The target was the collagen-like protein from Bacillus.

Target sequence: MSQANVPNITPNISLTREESVNLILSSIALQELGLAHIINAEGEKIQYALGLLTQSLSPPPTFDQLIQLNKSVQSTLQGAVETEIFLKAKLEAVLQEPTLTGPTGPQGPTGSAGPQGVTGPTGVCTCPCPVIGAFRYTVPGITGPVIAPNEILPYAPLGSSNTPGAFTITTNGCVMVNECGVYKIDVRVQSTENSTFCLSLNGGSPGSLQGGAVCNCGTIYISAFYNLNAGDVVCVYNCGVTSTTLLGAANQGDPISAQSVINFTQICPC

Starting minibinder sequence: PSKSDIEEIKKSWKKELRKLIKLLQDMVKFFDRVIAGPIGGENREFYIEHRDQLKRIIKYLKKLVKQL

Predicted starting complex, target first:
């Protein structure tokens, strides 16, 4: 049975009040997620700047570099605060909107519901995305860093796709997980010499976690699954008996790539 | 760069980070209301995940402020 009339107000789309509110709330949550990734990237930038300010002063950052870094950090943080204030105001309006006492509802819609719009919020992920983190150790220059026995590789965040707030870099460059779970840990170490590298958990002895070795110039790959608790610290270190030089580029003039990368993928939450 | 300049930069960053932490905590409270109420509906799991991500960011920012 067709509708009693066919108003031109909405083109065959009918949403309940609850569906409309959820659409708006989902939109706000997605915008907040995007902002969260920006905030996390800015936090990583601050940690990098702290390393420059507190570690070696050779060569120390110039005054101009500090000013540019501070401008960048300030601008991004202020933008994030302003965006968050806007999102909060928008959310408050949605939750406190007096549409519950609202105007006279449209006279009983008698038509069948129109097809859902092709641009609806069906993009809302109903499956949890896994917690992920990628971290790198990169030293510029044709000659890579020399890593002594028992020396820890100091990592920094790699890119902007890390799950916000899920990881913290310790002061010596290890990775602390902030979320418990079963993690797949993948490590790549590019070495020029015979070398052995190991993972350690919470400062444990050699062999507390998986290790790997290479003969001559090559890549060490370590891959294993571990059940980690919040606060657990994973380090990568030279567990061999000799120093080794890590490799960032094969030839002079090549782009420098990370000498080491570690990836965390949460397979199962707690 | 002088020690005074570095400390002023750190103070400036802490100020903005603390504002952001407060706003994120307020957002956690709003999404707790969504999760607890009927409005969440079939999207409740998505809102729980989002709220938990905000909590992780707050924890991270608090640690960052402590490091500064």
């Amino acid at each position: 049975m067709s509708q009693a009339n066919v108003p031109n107000i909405t083109p065959n789309i009918s949403l309940t009040r609850e569906e409309s509110v959820n659409l708006i709330l989902s939109s706000i949550a997605l915008q907040e997620l995007g902002l969260a990734h920006i905030i996390n990237a800015e936090g990583e930038k601050i940690q990098y700047a702290l390393g420059l300010l507190t570690q070696s002063l050779s060569p120390p950052p110039t005054f101009d570099q500090l000013i540019q870094l501070n401008k960048s950090v300030q601008s991004t943080l202020q933008g994030a605060v302003e965006t968050e204030i806007f999102l909060k105001a928008k959310l408050e309006a949605v939750l406190q909107e007096p549409t519950l006492t609202g105007p006279t509802g449209p006279q009983g819609p008698t038509g069948s519901a129109g097809p859902q719009g092709v641009t609806g919020p069906t993009g809302v992920c109903t499956c949890p995305c896994p917690v992920i983190g990628a971290f790198r150790y990169t030293v510029p220059g044709i000659t890579g860093p020399v890593i002594a026995p028992n020396e820890i590789l100091p990592y920094a965040p790699l890119g902007s796709s890390n799950t916000p707030g899920a990881f913290t870099i310790t002061t010596n460059g290890c990775v602390m997980v902030n979320e418990c779970g079963v993690y797949k840990i993948d490590v790549r170490v590019q070495s020029t010499e015979n070398s052995t590298f190991c993972l350690s958990l919470n400062g444990g002895s050699p062999g507390s976690l998986q290790g790997g070795a290479v003969c001559n110039c090559g890549t060490i790959y370590i891959s294993a699954f571990y059940n980690l608790n919040a606060g657990d610290v994973v380090c990568v270190y030279n567990c061999g008996v000799t120093s080794t030089t890590l490799l960032g580029a094969a030839n002079q003039g090549d782009p420098i790539s990370a000498q080491s990368v570690i990836n965390f993928t949460q397979i199962c939450p707690c | 760069p002088s020690k005074s300049d570095i400390e002023e930069i750190k103070k400036s960053w802490k100020k903005e980070l603390r504002k952001l932490i407060k706003l994120l905590q307020d957002m956690v409270k709003f999404f707790d209301r969504v999760i607890a109420g009927p409005i969440g509906g079939e999207n409740r799991e998505f809102y729980i995940e989002h709220r938990d991500q905000l909590k992780r960011i707050i924890k991270y920012l608090k640690k960052l402020v402590k490091q500064l």

All structures and effects on binding were predicted by computation rather than measured.

The first variant changed the binder from L to R at position 24, in helix 1, and the predicted effect was positive. The leucine had only grazed target E32, I39 and E84. Arginine formed salt bridges with both glutamates and lay against I39, so a long, positive side chain probably suited this acidic spot. Binder L54 lost a contact and Y60 two hydrogen bonds, but the variant became the reference, the design on which further replacements were made and judged.

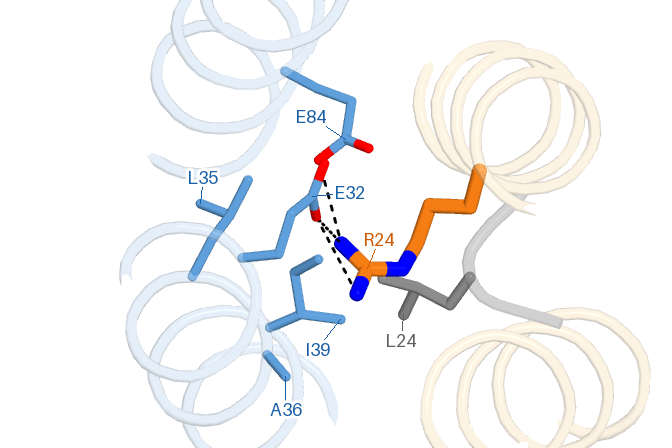
L to R at position 24, with the old side chain in gray, the new one in orange and target E32, I39 and E84 in blue. The close-ups each come from a single predicted structure, whose polar contacts are dashed; the text follows the consensus of the predictions, so the two can differ.

F to I at position 31, in helix 1, was predicted to weaken binding greatly. The phenylalanine ring had rested on target A29 and L91, a span that a shorter, branched side chain may have been unable to fill. The variant could not be placed reliably on the target, so its contacts were unknown, and the reference stayed.

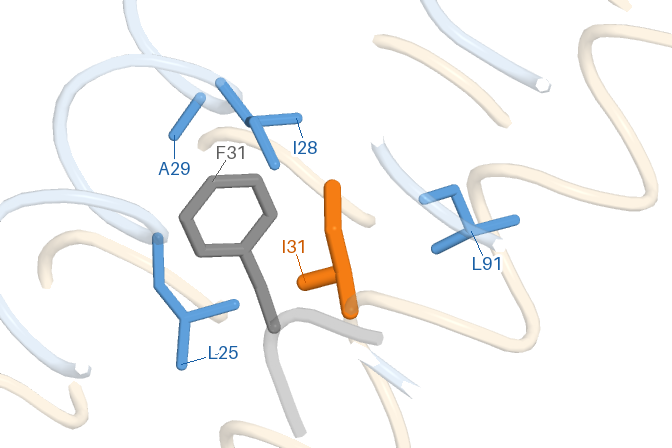
F to I at position 31, with target L25, I28, A29 and L91.

For E to T at position 16, in helix 1, the predicted effect was neutral. Glutamate had lain against target L77 and Q78. In a shifted pose, threonine kept L77 and exchanged the Q78 contact for a hydrogen bond to target Q74, apparently an even trade. It was not kept.

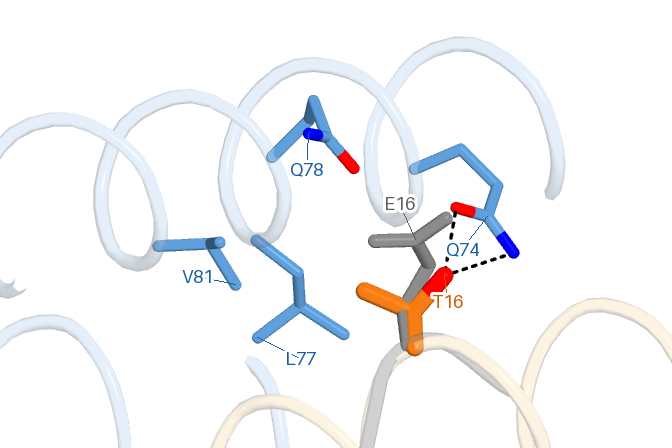
E to T at position 16, with target Q74, L77, Q78 and V81.

L to K at position 23, also in helix 1, had a negative predicted effect and was set aside. Leucine had nestled against target V81, E84 and I85, whereas the lysine variant gave no dependable pose. Placing a charge beside the two nonpolar residues probably cost more than the nearby glutamate could repay.

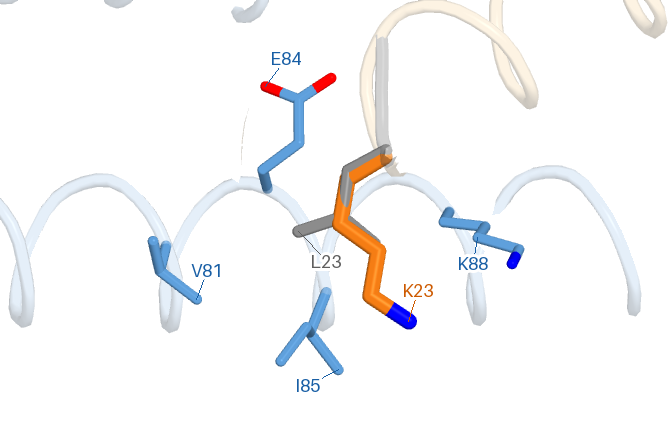
L to K at position 23, overlaid on the reference pose, with target V81, E84, I85 and K88.

In helix 2, H to W at position 50 was predicted to weaken binding. Histidine had touched target A29 and E32, while tryptophan met A29 and L33. The binder shifted, and its L17, V34 and I39 lost nonpolar contacts, suggesting that the large ring was hard to accommodate. The reference was unchanged.

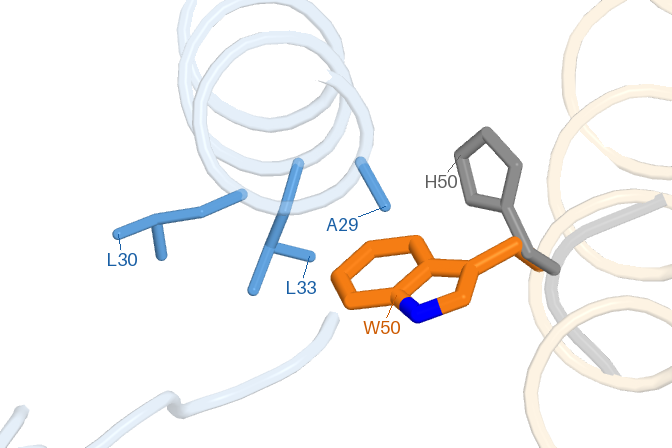
H to W at position 50, with target A29, L30 and L33.

H to V at position 50 was predicted to strengthen binding. Valine also exchanged target E32 for L33 while keeping A29, and binder F46 and M27 gained contacts with target L33 and L87, respectively. Since tryptophan had reached the same two residues as valine, the smaller size seemed to matter more than the L33 contact itself. This variant became the reference.

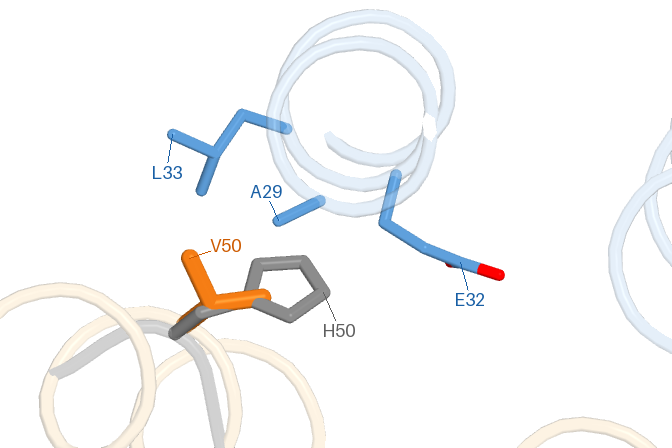
H to V at position 50, with target A29, E32 and L33.

The predicted effect of F to L at position 30, in helix 1, was positive. Leucine retained the ring's contacts with target L91, E92 and L95 and gave up K88. Elsewhere, binder I57 reached target I39, and binder Y60 regained a hydrogen bond to the backbone of target G43. The smaller nonpolar side chain may have let the helices settle more comfortably. L30 joined R24 and V50 in the reference.

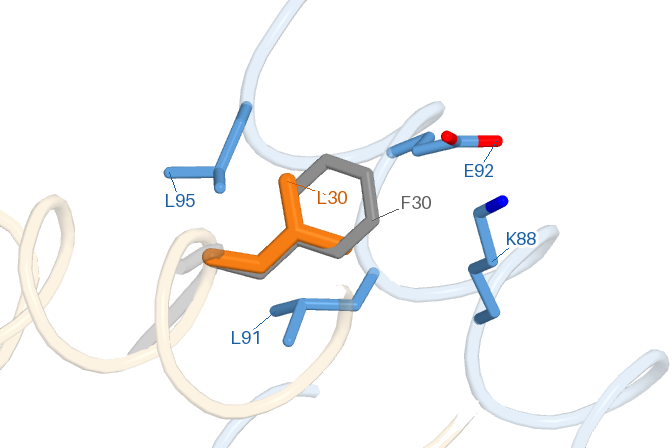
F to L at position 30, with target K88, L91, E92 and L95.

R to V at position 44, in helix 2, left predicted binding about the same and was not adopted. Neither side chain made lasting contact with the target, which probably explained why removing the charge mattered so little.

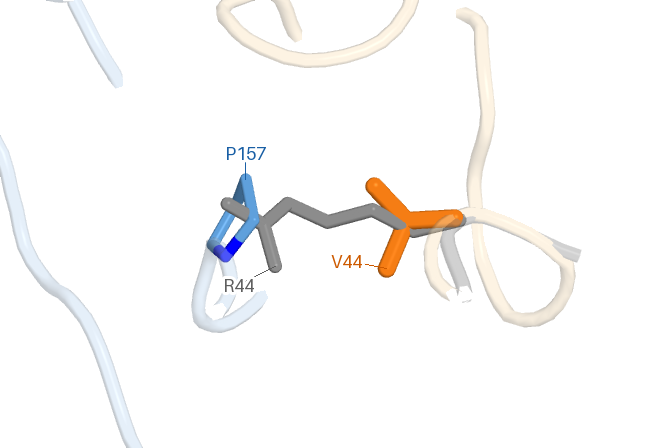
R to V at position 44, with target P157.

G to V at position 40, in the loop between the helices, had a neutral predicted effect. Glycine had brushed target N22 and L25, and valine only brushed N22. The pose moved, but the added side chain found no real packing partner, and the reference kept glycine.

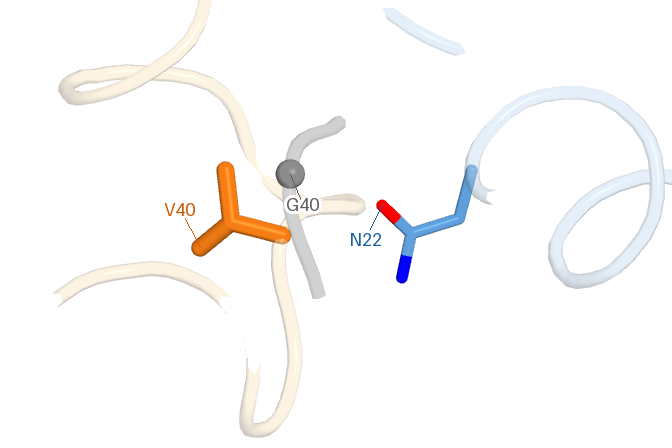
G to V at position 40, with target N22.

With Y to W at position 47, in helix 2, predicted binding hardly changed. Both rings lay against target L25, S26 and A29, but tryptophan lacked tyrosine's hydrogen bonds to the backbone of target N22 and S26. Aromatic packing therefore seemed more important here than those bonds. Tyrosine remained.

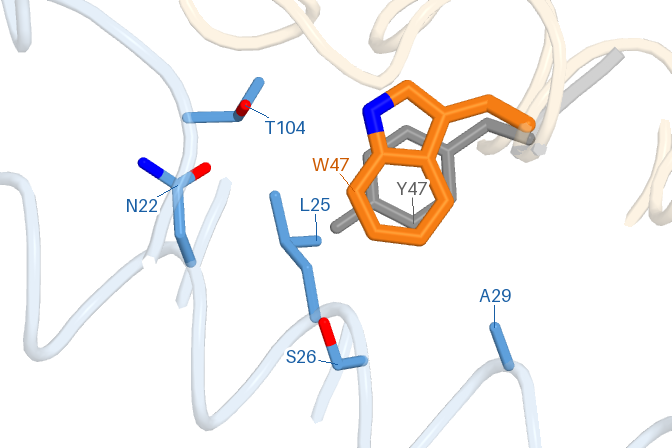
Y to W at position 47, with target N22, L25, S26 and A29.

The loop replacement N to E at position 43 was predicted neither to strengthen nor to weaken binding. Asparagine had made only glancing contact with target N22 and S26, and glutamate, in a shifted pose, had no consistent partner. There was apparently little to lose at this position, and the reference stood.

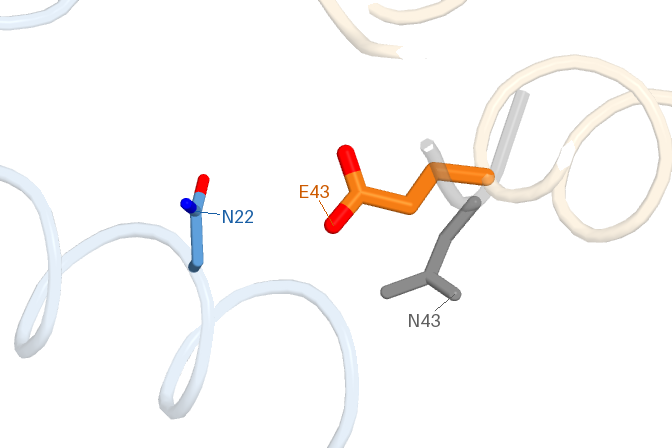
N to E at position 43, with target N22.

V to K at position 50 had a negative predicted effect. Lysine kept target A29 but not L33, and binder F46 and Q53 also lost their hold on L33. A long, charged side chain probably fitted poorly in this nonpolar patch, and valine was retained.

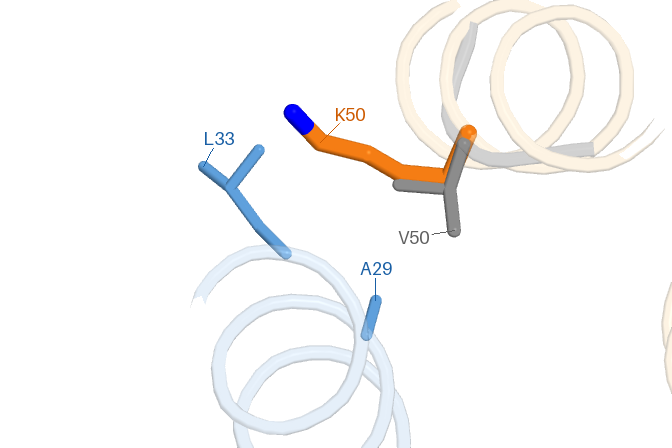
V to K at position 50, with target A29 and L33.

For V to Q at position 50, the predicted effect was neutral. The pose shifted, and glutamine, like lysine, touched target A29 without L33. That resemblance suggested that lysine's charge or extra length, more than the missing contact, had been the problem. The reference did not change.

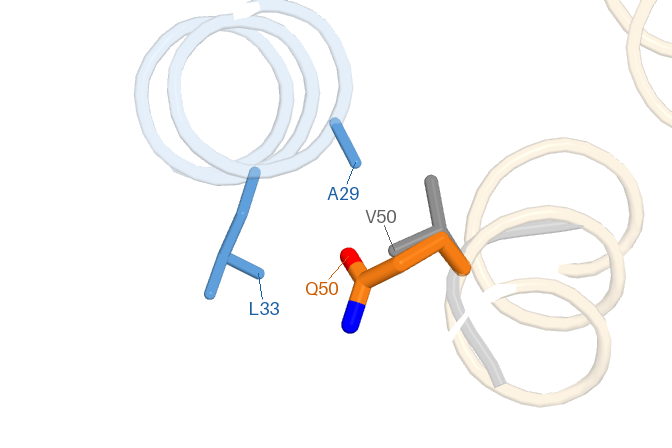
V to Q at position 50, with target A29 and L33.

P to Y at position 38, in the connecting loop, made no appreciable difference to predicted binding. Proline had scarcely reached target A156, and the tyrosine ring found no stable place on the target. A few contacts came and went elsewhere, and the replacement was not carried forward.

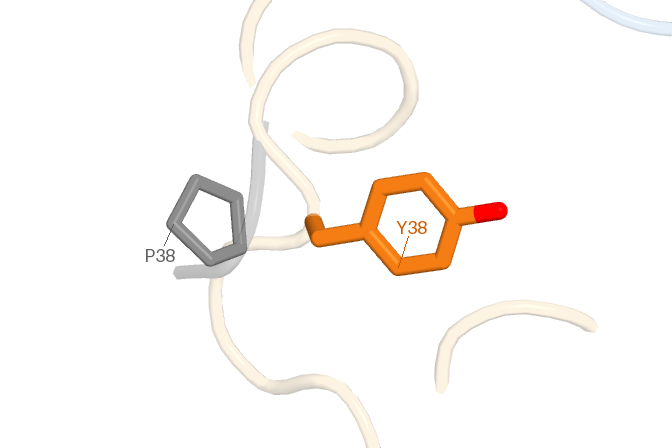
P to Y at position 38, with no target residue near enough to be drawn.

In helix 1, K to Y at position 19 had a neutral predicted effect. Lysine had leaned on target V81, and tyrosine covered both V81 and I85. The added packing may have been offset as binder S12 and W13 lost contacts with target Q74, and binder E16 with target Q78. Lysine stayed.

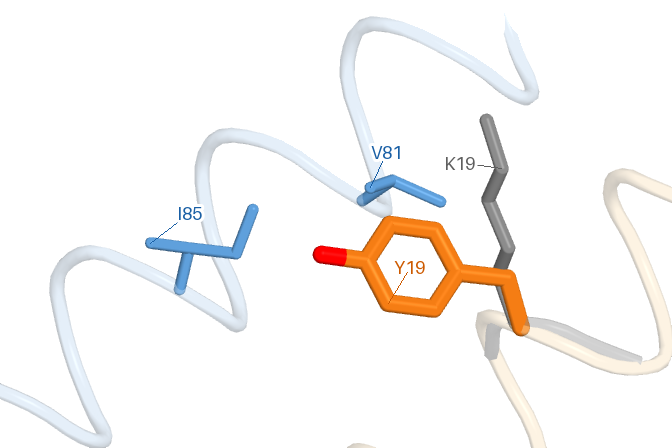
K to Y at position 19, with target V81 and I85.

W to I at position 13, in helix 1, was predicted to weaken binding. Tryptophan had spread across target I46, A49, L53, V73 and Q74 and formed a hydrogen bond with N70. Isoleucine reached only V73, presumably being too small for this broad site, and its side chain could offer no hydrogen bond. The reference kept tryptophan.

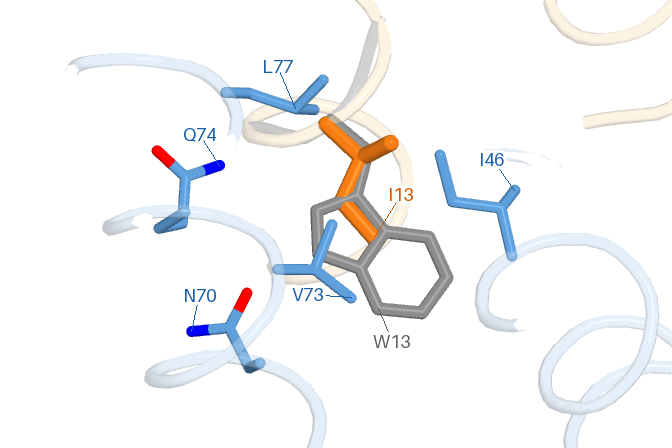
W to I at position 13, with target I46, N70, V73 and Q74.

V to N at position 50 left predicted binding essentially unchanged. Asparagine held target A29 and lost L33, as glutamine had, again suggesting that a modest, uncharged side chain was tolerated. The shifted pose also gave binder R56 a salt bridge with target E179, which may have compensated. The variant was not adopted.

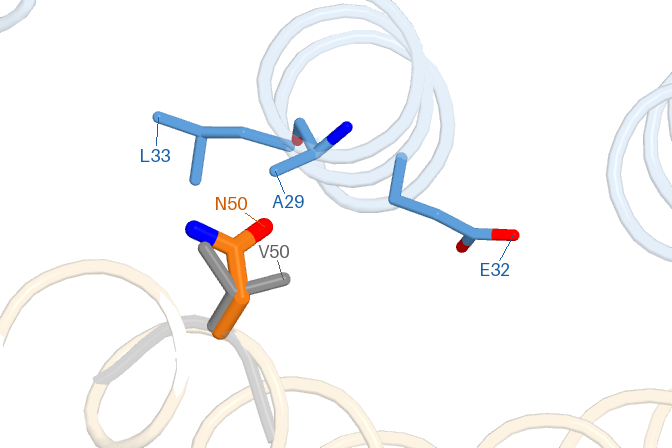
V to N at position 50, with target A29, E32 and L33.

The best design combined L to R at position 24, F to L at position 30 and H to V at position 50. Together these were predicted to strengthen binding greatly over the start, and the interface was modelled with confidence.

Final sequence: PSKSDIEEIKKSWKKELRKLIKLRQDMVKLFDRVIAGPIGGENREFYIEVRDQLKRIIKYLKKLVKQL

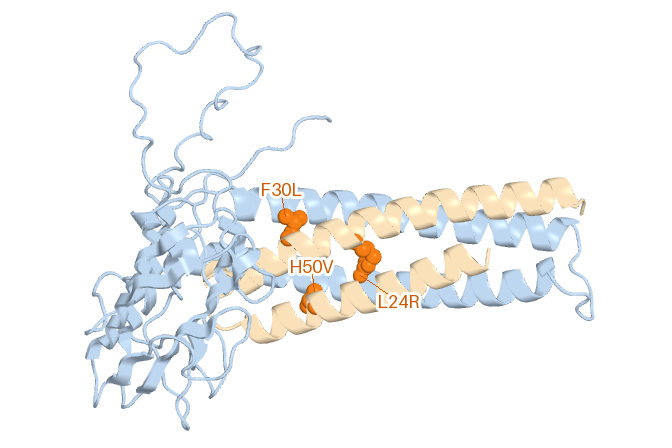
The whole final complex, with the target in pale blue, the binder in pale orange and the replaced side chains R24, L30 and V50 as orange spheres.

Overall, the predictions favored two binder helices presenting a mostly nonpolar face to the target's helices, with arginine at binder position 24 pairing with target E32 and E84. Judged by the replacements tried, that face relied on a large aromatic side chain at 13, a nonpolar leucine at 23 and a phenylalanine ring at 31. Leucine was preferred to phenylalanine at 30, and either tyrosine or tryptophan served at 47. Position 50 favored a modest, uncharged side chain, with valine, glutamine and asparagine about equal.

The predictions argued against reducing the rings at binder positions 13 or 31 to isoleucine, placing lysine at 23 or 50, or having histidine or tryptophan at 50. The replacements at 16 and 19, and at the peripheral positions 38, 40, 43 and 44, offered no predicted gain.